Biochemist: The target is a cyclophilin-like domain-containing protein from Oscillospiraceae: MINLQIGERNLTAELEGNSSAQAFLELLQEGPVTVQMHDYGNFEKVGPLPTSLPENNQQITTEPGDIILYQGNSITVYYDVNTWNFTRLGRVQGVTQQELKDILGEGDVAITFTLSNS

The starting design is a nanobody: EVQLVESGGGLVQPGGSLTLSCAASGSTSSIHVMAWYRQAPGKKRELVAGIDSGGYTVYMDSVKGRFTISRDNAKNSVYLQMNSLRAEDTAVYYCTADDRPGSDVSYYKYWGQGTLVTVSS

Folding the sequences together gives this model.
Amino acid sequence: MINLQIGERNLTAELEGNSSAQAFLELLQEGPVTVQMHDYGNFEKVGPLPTSLPENNQQITTEPGDIILYQGNSITVYYDVNTWNFTRLGRVQGVTQQELKDILGEGDVAITFTLSNS
Amino acid sequence: EVQLVESGGGLVQPGGSLTLSCAASGSTSSIHVMAWYRQAPGKKRELVAGIDSGGYTVYMDSVKGRFTISRDNAKNSVYLQMNSLRAEDTAVYYCTADDRPGSDVSYYKYWGQGTLVTVSS
């Protein structure tokens, strides 16, 4: 499990069981990662990771909450559907599409990824 | 601005083959994704195949195994090899381009004029 801090809100996400998600987990073990995200296509918030991660690309149709890696260093949080050759890192849990869209807001947003602590 | 010019459309028999080409010119540094859409009479435009600058592809299910998209990054060109053509492949085929991948028709910034493919005996 990982956390997404978005403004005052904190969301949790479950990671996929692939080597890309494992590498992302290891990156977060070194400390929080804040990504300056841009809204794109009316379905995603996208921004750069500080490093490249291994890819596990498959043709995927996204769902709200999907956390996607594109071309090794572009991380996205989807709030609608898009189909392309992507790597899924994980998925935000416990929110509806509308709740996620409200939390992400319109336009640019900063998202801080951290490990879930118990 | 980016201009997209398609070629290669025509009349072909069922089971036949055809190669579509699309060349991009102008401010091509903003192009990362190129794709083919098609529109049959009375139907919505639908993604046929797409390819990014890294060579990763997407295909609609009905064309997998029959169509192949390829790209020449040096020429800013994309190609669609269409094999085992069927009557339902009859449509106007459009070349598209954008700086990020997407499957929604409203997503793509640049569009060609279209080239007609007719599959008929």

How does it sit?

Structural biologist: The structures and binding effects are all computed, so treat them as plausible guesses rather than measurements. Numbering is sequential along each chain, with no antibody scheme. The nanobody's three binding loops, the CDRs, cover a surface made largely of strands. CDR1 and CDR2 meet target Tyr70, Trp84 and their neighbours, while CDR3 also reaches target Tyr40, Phe43, Glu44 and Phe86.

Biochemist: The first candidate combines D52R and P101Q. In CDR2, Asp52 hydrogen-bonds to target Tyr70. In CDR3, Pro101 rests against target Tyr70, Trp84 and Phe86, its backbone bonding to Asn82. Keep or toss?

Structural biologist: Toss; predicted binding worsens. No reliable pose emerges, so I cannot describe new contacts or divide the blame between the swaps.

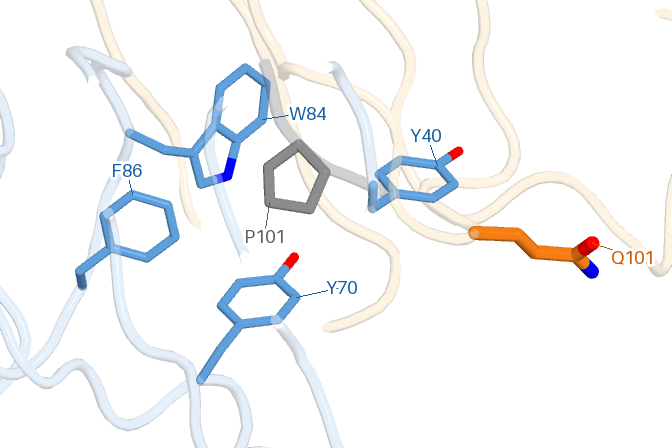
P101Q overlaid on the starting pose near target Tyr40, Tyr70, Trp84 and Phe86, with the old side chain gray, the new one orange and target residues blue. Each close-up shows one of several predicted models, with close polar atoms joined by dashes; only those that persist from model to model count as bonds in the text.

Biochemist: His32 in CDR1 hydrogen-bonds to target Tyr70 and Gln71 and leans on that tyrosine. Is H32N a poorer binder?

Structural biologist: No, it is predicted to bind better and becomes the baseline. Asn32 keeps both bonds without the packing, although nanobody Asp99 loses its bond to target Tyr40. A smaller polar group may fit more comfortably here.

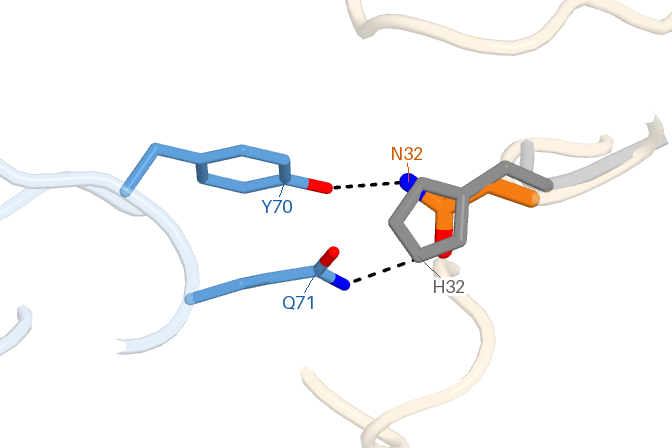
H32N beside target Tyr70 and Gln71.

Biochemist: Ser103 in CDR3 bonds to target Asn82 and the backbone of Thr83, also packing against Thr83. How would you characterise S103R?

Structural biologist: Essentially unchanged predicted binding, so serine stays. Arg103 retains only the packing. Contacts gained elsewhere, including nanobody Asp52 against target Trp84, may offset the lost bonds.

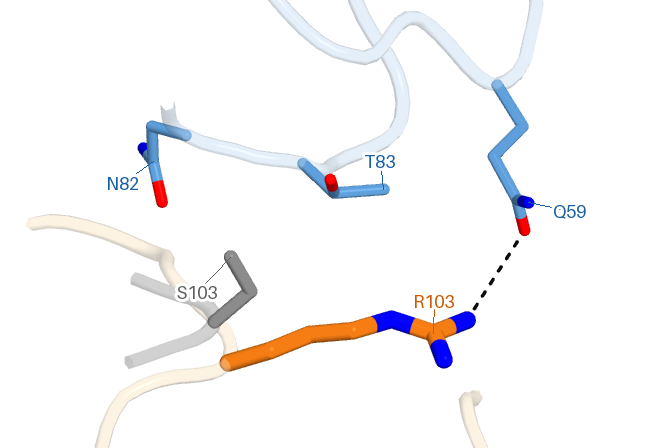
S103R with target Gln59, Asn82 and Thr83.

Biochemist: P101E replaces the proline lying against target Tyr70, Trp84 and Phe86. Keep or toss?

Structural biologist: Toss; modelled binding worsens sharply. There is no trustworthy pose, but burying a negative charge among aromatic rings would probably be costly.

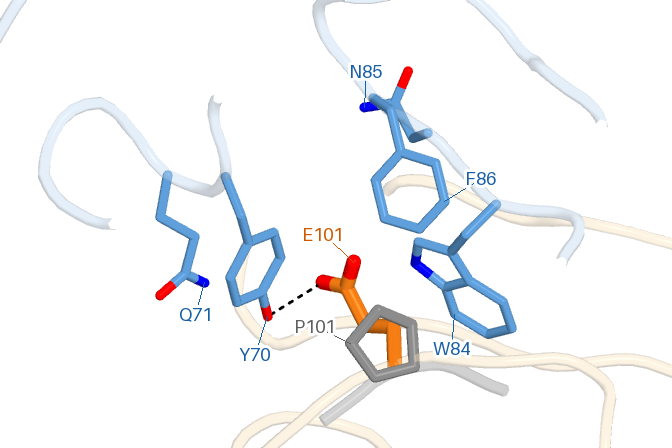
P101E near target Tyr70, Trp84 and Phe86.

Biochemist: Gly102 in CDR3 only grazes target Phe43, Asn82 and Trp84. Does G102A bind less well than the baseline?

Structural biologist: Yes, it is a poorer binder in the prediction. The added methyl meets target Phe43, while nanobody Tyr107 loses its packing against target Tyr40. The loop may need glycine's small size or backbone freedom.

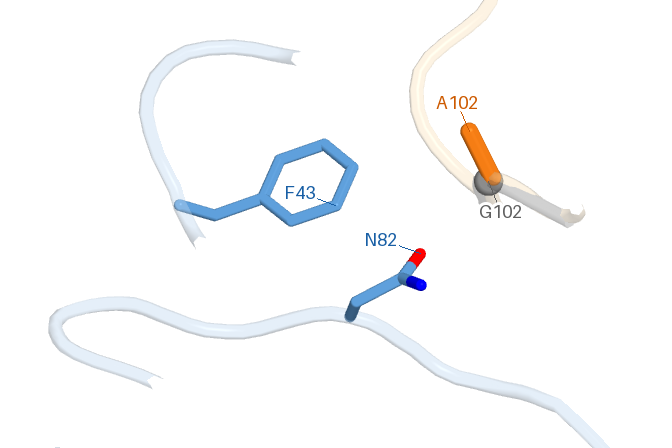
G102A beside target Phe43 and Asn82.

Biochemist: Asp98 in CDR3 hydrogen-bonds to target Tyr40. Characterise the outcome of D98G.

Structural biologist: Improved predicted binding, so it joins H32N in the baseline. Gly98 has no lasting target contact, but nanobody Asp99 now bonds to and lies against target Tyr40, and nanobody Asp104 meets target Phe43. Despite some losses elsewhere, removing the side chain may let the loop settle better.

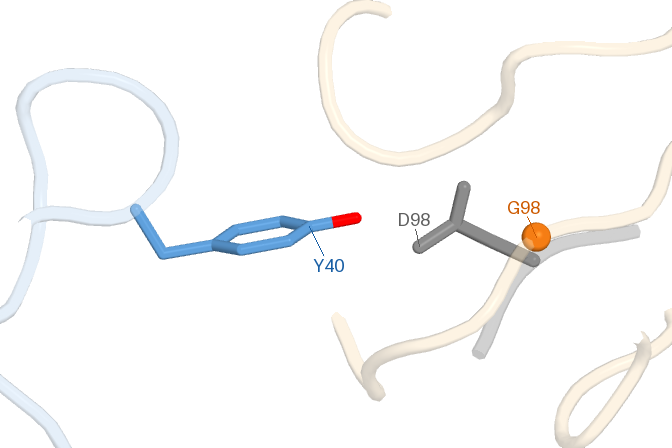
D98G beside target Tyr40.

Biochemist: Arg100 in CDR3 lies along target Tyr40 and Val46 and forms a salt bridge with Glu44. R100V: keep or toss?

Structural biologist: Toss; computed binding worsens. Of those partners, Val100 keeps only Tyr40. The site probably rewards arginine's reach and positive charge, and valine has neither.

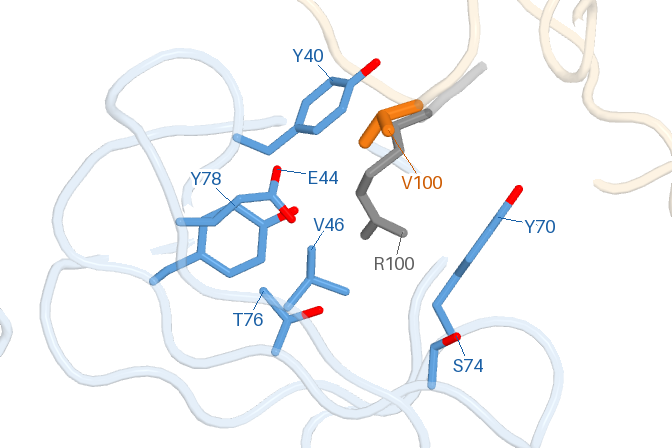
R100V among target residues including Tyr40, Glu44 and Val46.

Biochemist: In CDR2, Gly50 brushes target Trp84, and Tyr56 rests on target Asn57 and Asn85. Is G50I with Y56Q a poorer binder?

Structural biologist: Yes, it is expected to be poorer. Both new side chains contact target Trp84, and Gln56 bonds to target Asn85, but nanobody Val33 loses that tryptophan. Crowding is possible, though neither swap is isolated.

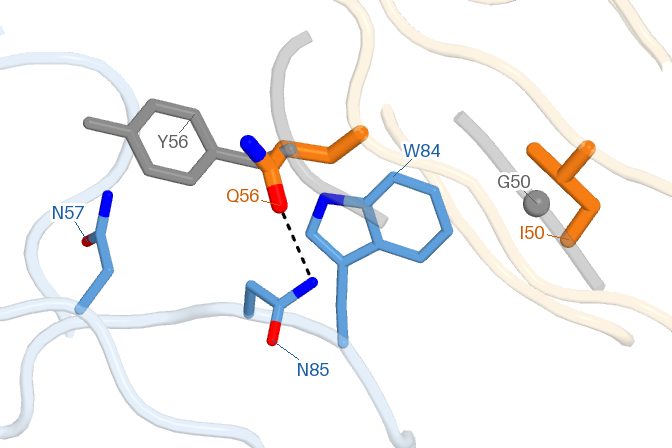
G50I and Y56Q with target Asn57, Trp84 and Asn85.

Biochemist: Y56P changes that same tyrosine, paired with Y108Q in CDR3, where Tyr108 hardly reaches target Trp84. What is the outcome?

Structural biologist: Predicted binding is about the same, and the baseline stands. Pro56 still touches target Asn85, while Gln108 has no steady partner. Neither ring seems essential, although new contacts, such as nanobody Leu47 against target Trp84, may compensate.

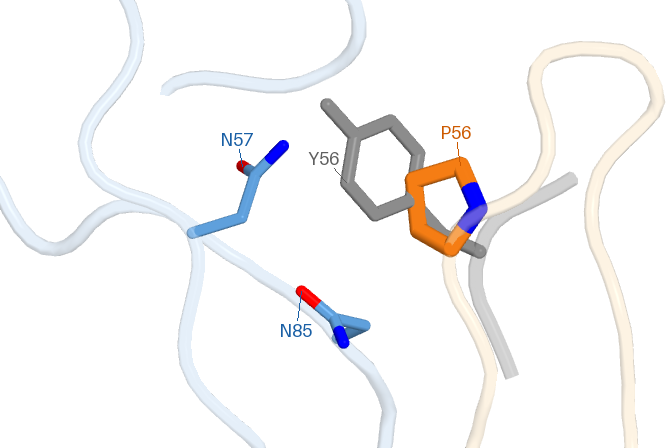
Y56P near target Asn57 and Asn85.

Biochemist: Now P101Q alone, at the proline facing target Tyr70, Trp84 and Phe86. Keep or toss?

Structural biologist: Toss; predicted binding weakens. Gln101 retains those partners and the backbone bond to target Asn82, so the contacts don't explain it. Proline's rigid, nonpolar ring may suit the site better than a flexible amide.

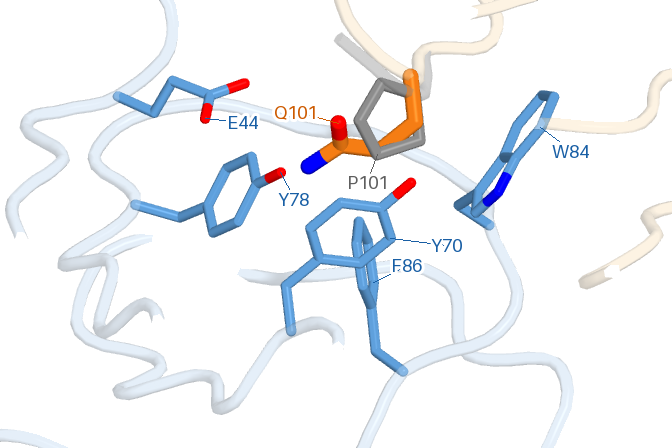
P101Q with target Tyr70, Tyr78, Trp84 and Phe86.

Biochemist: Ile51 in CDR2 has only glancing contact with target Trp84. Is I51F a poorer binder?

Structural biologist: No, roughly equivalent as modelled, so isoleucine stays. Contacts shift elsewhere, but Phe51 remains just as peripheral, which probably explains why its bulk matters little.

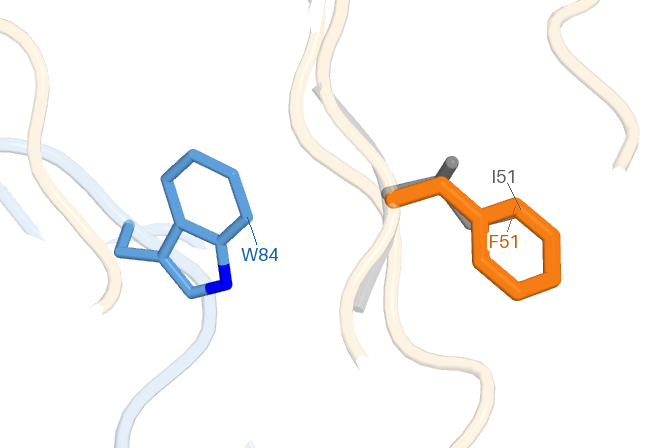
I51F near target Trp84.

Biochemist: Val58 in CDR2 sits against target Gln59 and Trp84, and nanobody Pro101 against the target's aromatic cluster. Characterise V58N with P101Y.

Structural biologist: Severely impaired predicted binding, with no dependable pose. Both swaps could disturb packing around target Trp84, but this pair cannot separate their effects.

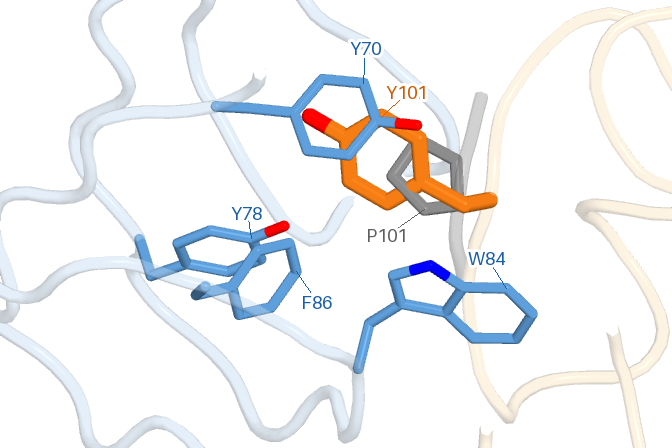
P101Y, from the paired swap, near target Tyr70, Tyr78, Trp84 and Phe86.

Biochemist: Thr57 in CDR2 bonds through its backbone to target Asn85. T57E: keep or toss?

Structural biologist: Either; computed binding hardly moves, and threonine stays. Glu57 makes the same bond, presumably because a backbone contact asks little of the side chain.

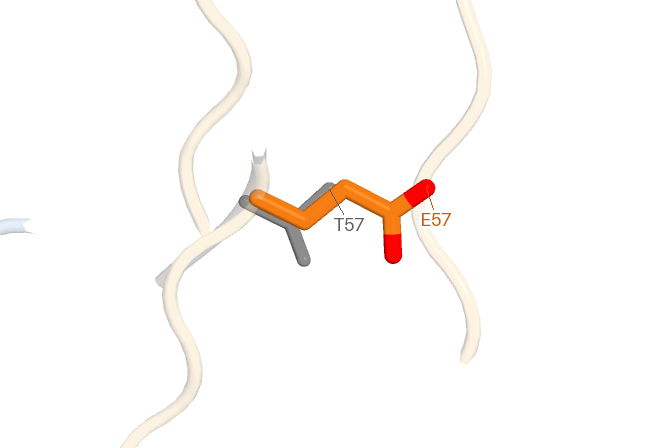
T57E, with no target residue close enough to draw.

Biochemist: T57R changes that position too, alongside D99K in CDR3, where Asp99 bonds to and presses against target Tyr40. Is this candidate poorer?

Structural biologist: No, it is predicted to be about equivalent, leaving the baseline in place. Arg57 keeps the backbone bond, while Lys99 scarcely touches target Tyr40. The aspartate's contacts appear dispensable, at least in this pairing.

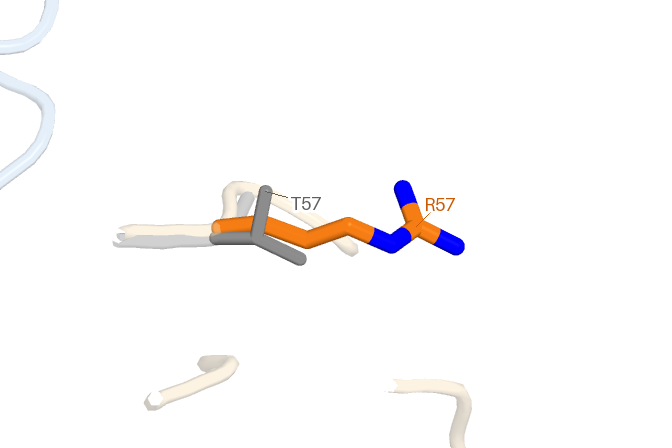
T57R, with no target residue within drawing distance.

Biochemist: S103N replaces the serine that bonds to target Asn82 and Thr83. How does binding fare?

Structural biologist: It is predicted to be impaired. Asn103 keeps the backbone-mediated bonds and packing but loses the side-chain bond to target Asn82. Arginine lost that too without an overall penalty, so the loss alone doesn't explain the result.

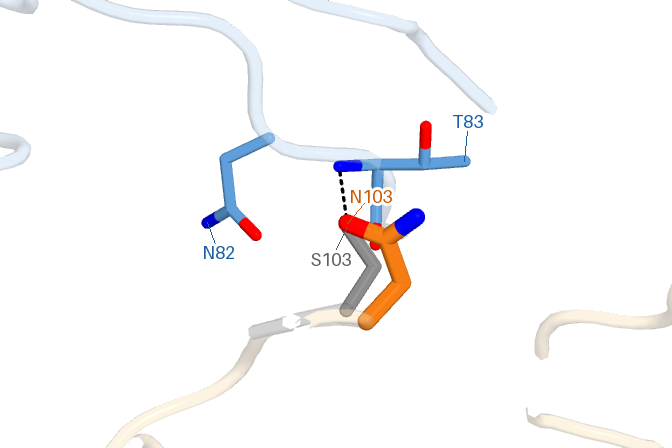
S103N beside target Asn82 and Thr83.

Biochemist: And P101Y by itself, where proline meets target Tyr70, Trp84 and Phe86? Keep or toss?

Structural biologist: Toss; expected binding is far worse. Tyr101 keeps the same partners, but nanobody Tyr56 shifts its contacts and nanobody Asn32 loses its bond to target Tyr70. The larger ring may push the neighbouring loops out of place.

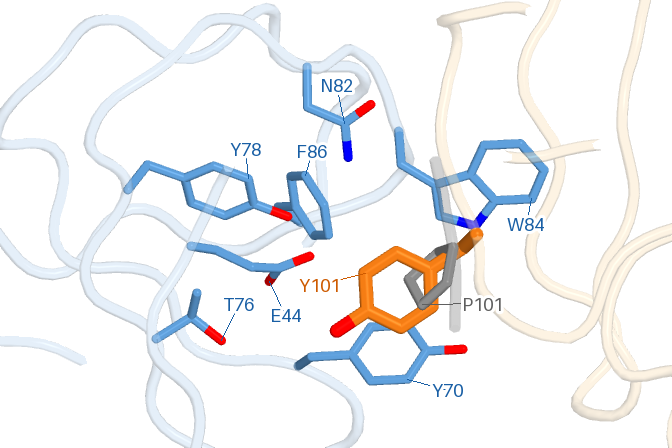
P101Y among target residues including Tyr70, Asn82, Trp84 and Phe86.

Biochemist: In CDR3, Ser103 bonds to target Asn82 and Thr83, and Asp104 touches target Phe43. Is S103R with D104H a poorer binder?

Structural biologist: No, it is predicted to be better, and both swaps carry forward. Arg103 keeps the backbone-mediated bonds and lies against target Thr83 and Trp84, while His104 stays on target Phe43. Histidine may suit that ring better than a carboxylate does. S103R alone was neutral, but that was before D98G, so neither swap can take sole credit.

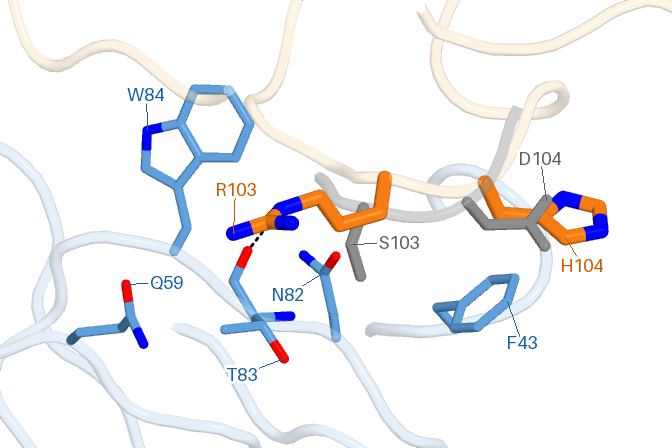
S103R and D104H with target Phe43, Asn82, Thr83 and Trp84.

Biochemist: Which candidate ranks highest overall?

Structural biologist: The one carrying H32N, D98G, S103R and D104H, predicted to bind far better than the start, with a confidently modelled interface: EVQLVESGGGLVQPGGSLTLSCAASGSTSSINVMAWYRQAPGKKRELVAGIDSGGYTVYMDSVKGRFTISRDNAKNSVYLQMNSLRAEDTAVYYCTAGDRPGRHVSYYKYWGQGTLVTVSS

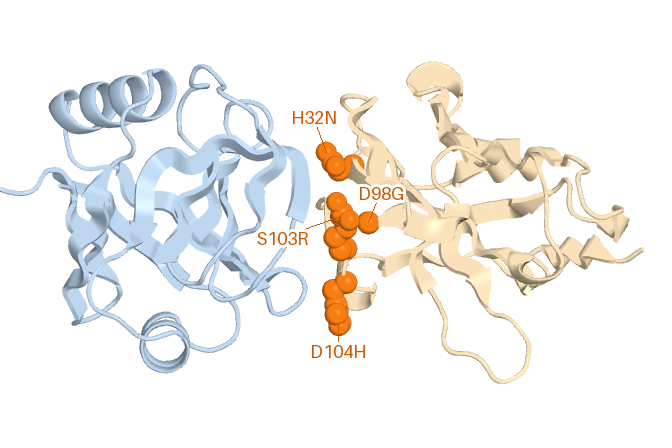
The final complex, with the target pale blue, the nanobody pale orange and side chains that differ from the start as orange spheres.

Biochemist: What does this target want from a binder?

Structural biologist: The predictions favor a CDR3 fitted closely to its aromatic surface. Compact Pro101 suits target Tyr70, Trp84 and Phe86, and long, positive Arg100 spans target Tyr40, Val46 and Glu44. They also favor glycine at nanobody positions 98 and 102, small, polar Asn32 beside target Tyr70 and Gln71, and the Arg103 and His104 pair against target Trp84 and Phe43.

Nanobody positions 51 and 57 look tolerant. Avoid glutamine and especially glutamate or tyrosine at 101, valine at 100, alanine at 102, asparagine at 103, and G50I combined with Y56Q. Keeping the same contacts does not guarantee the same predicted binding, probably because side-chain size and loop shape matter too.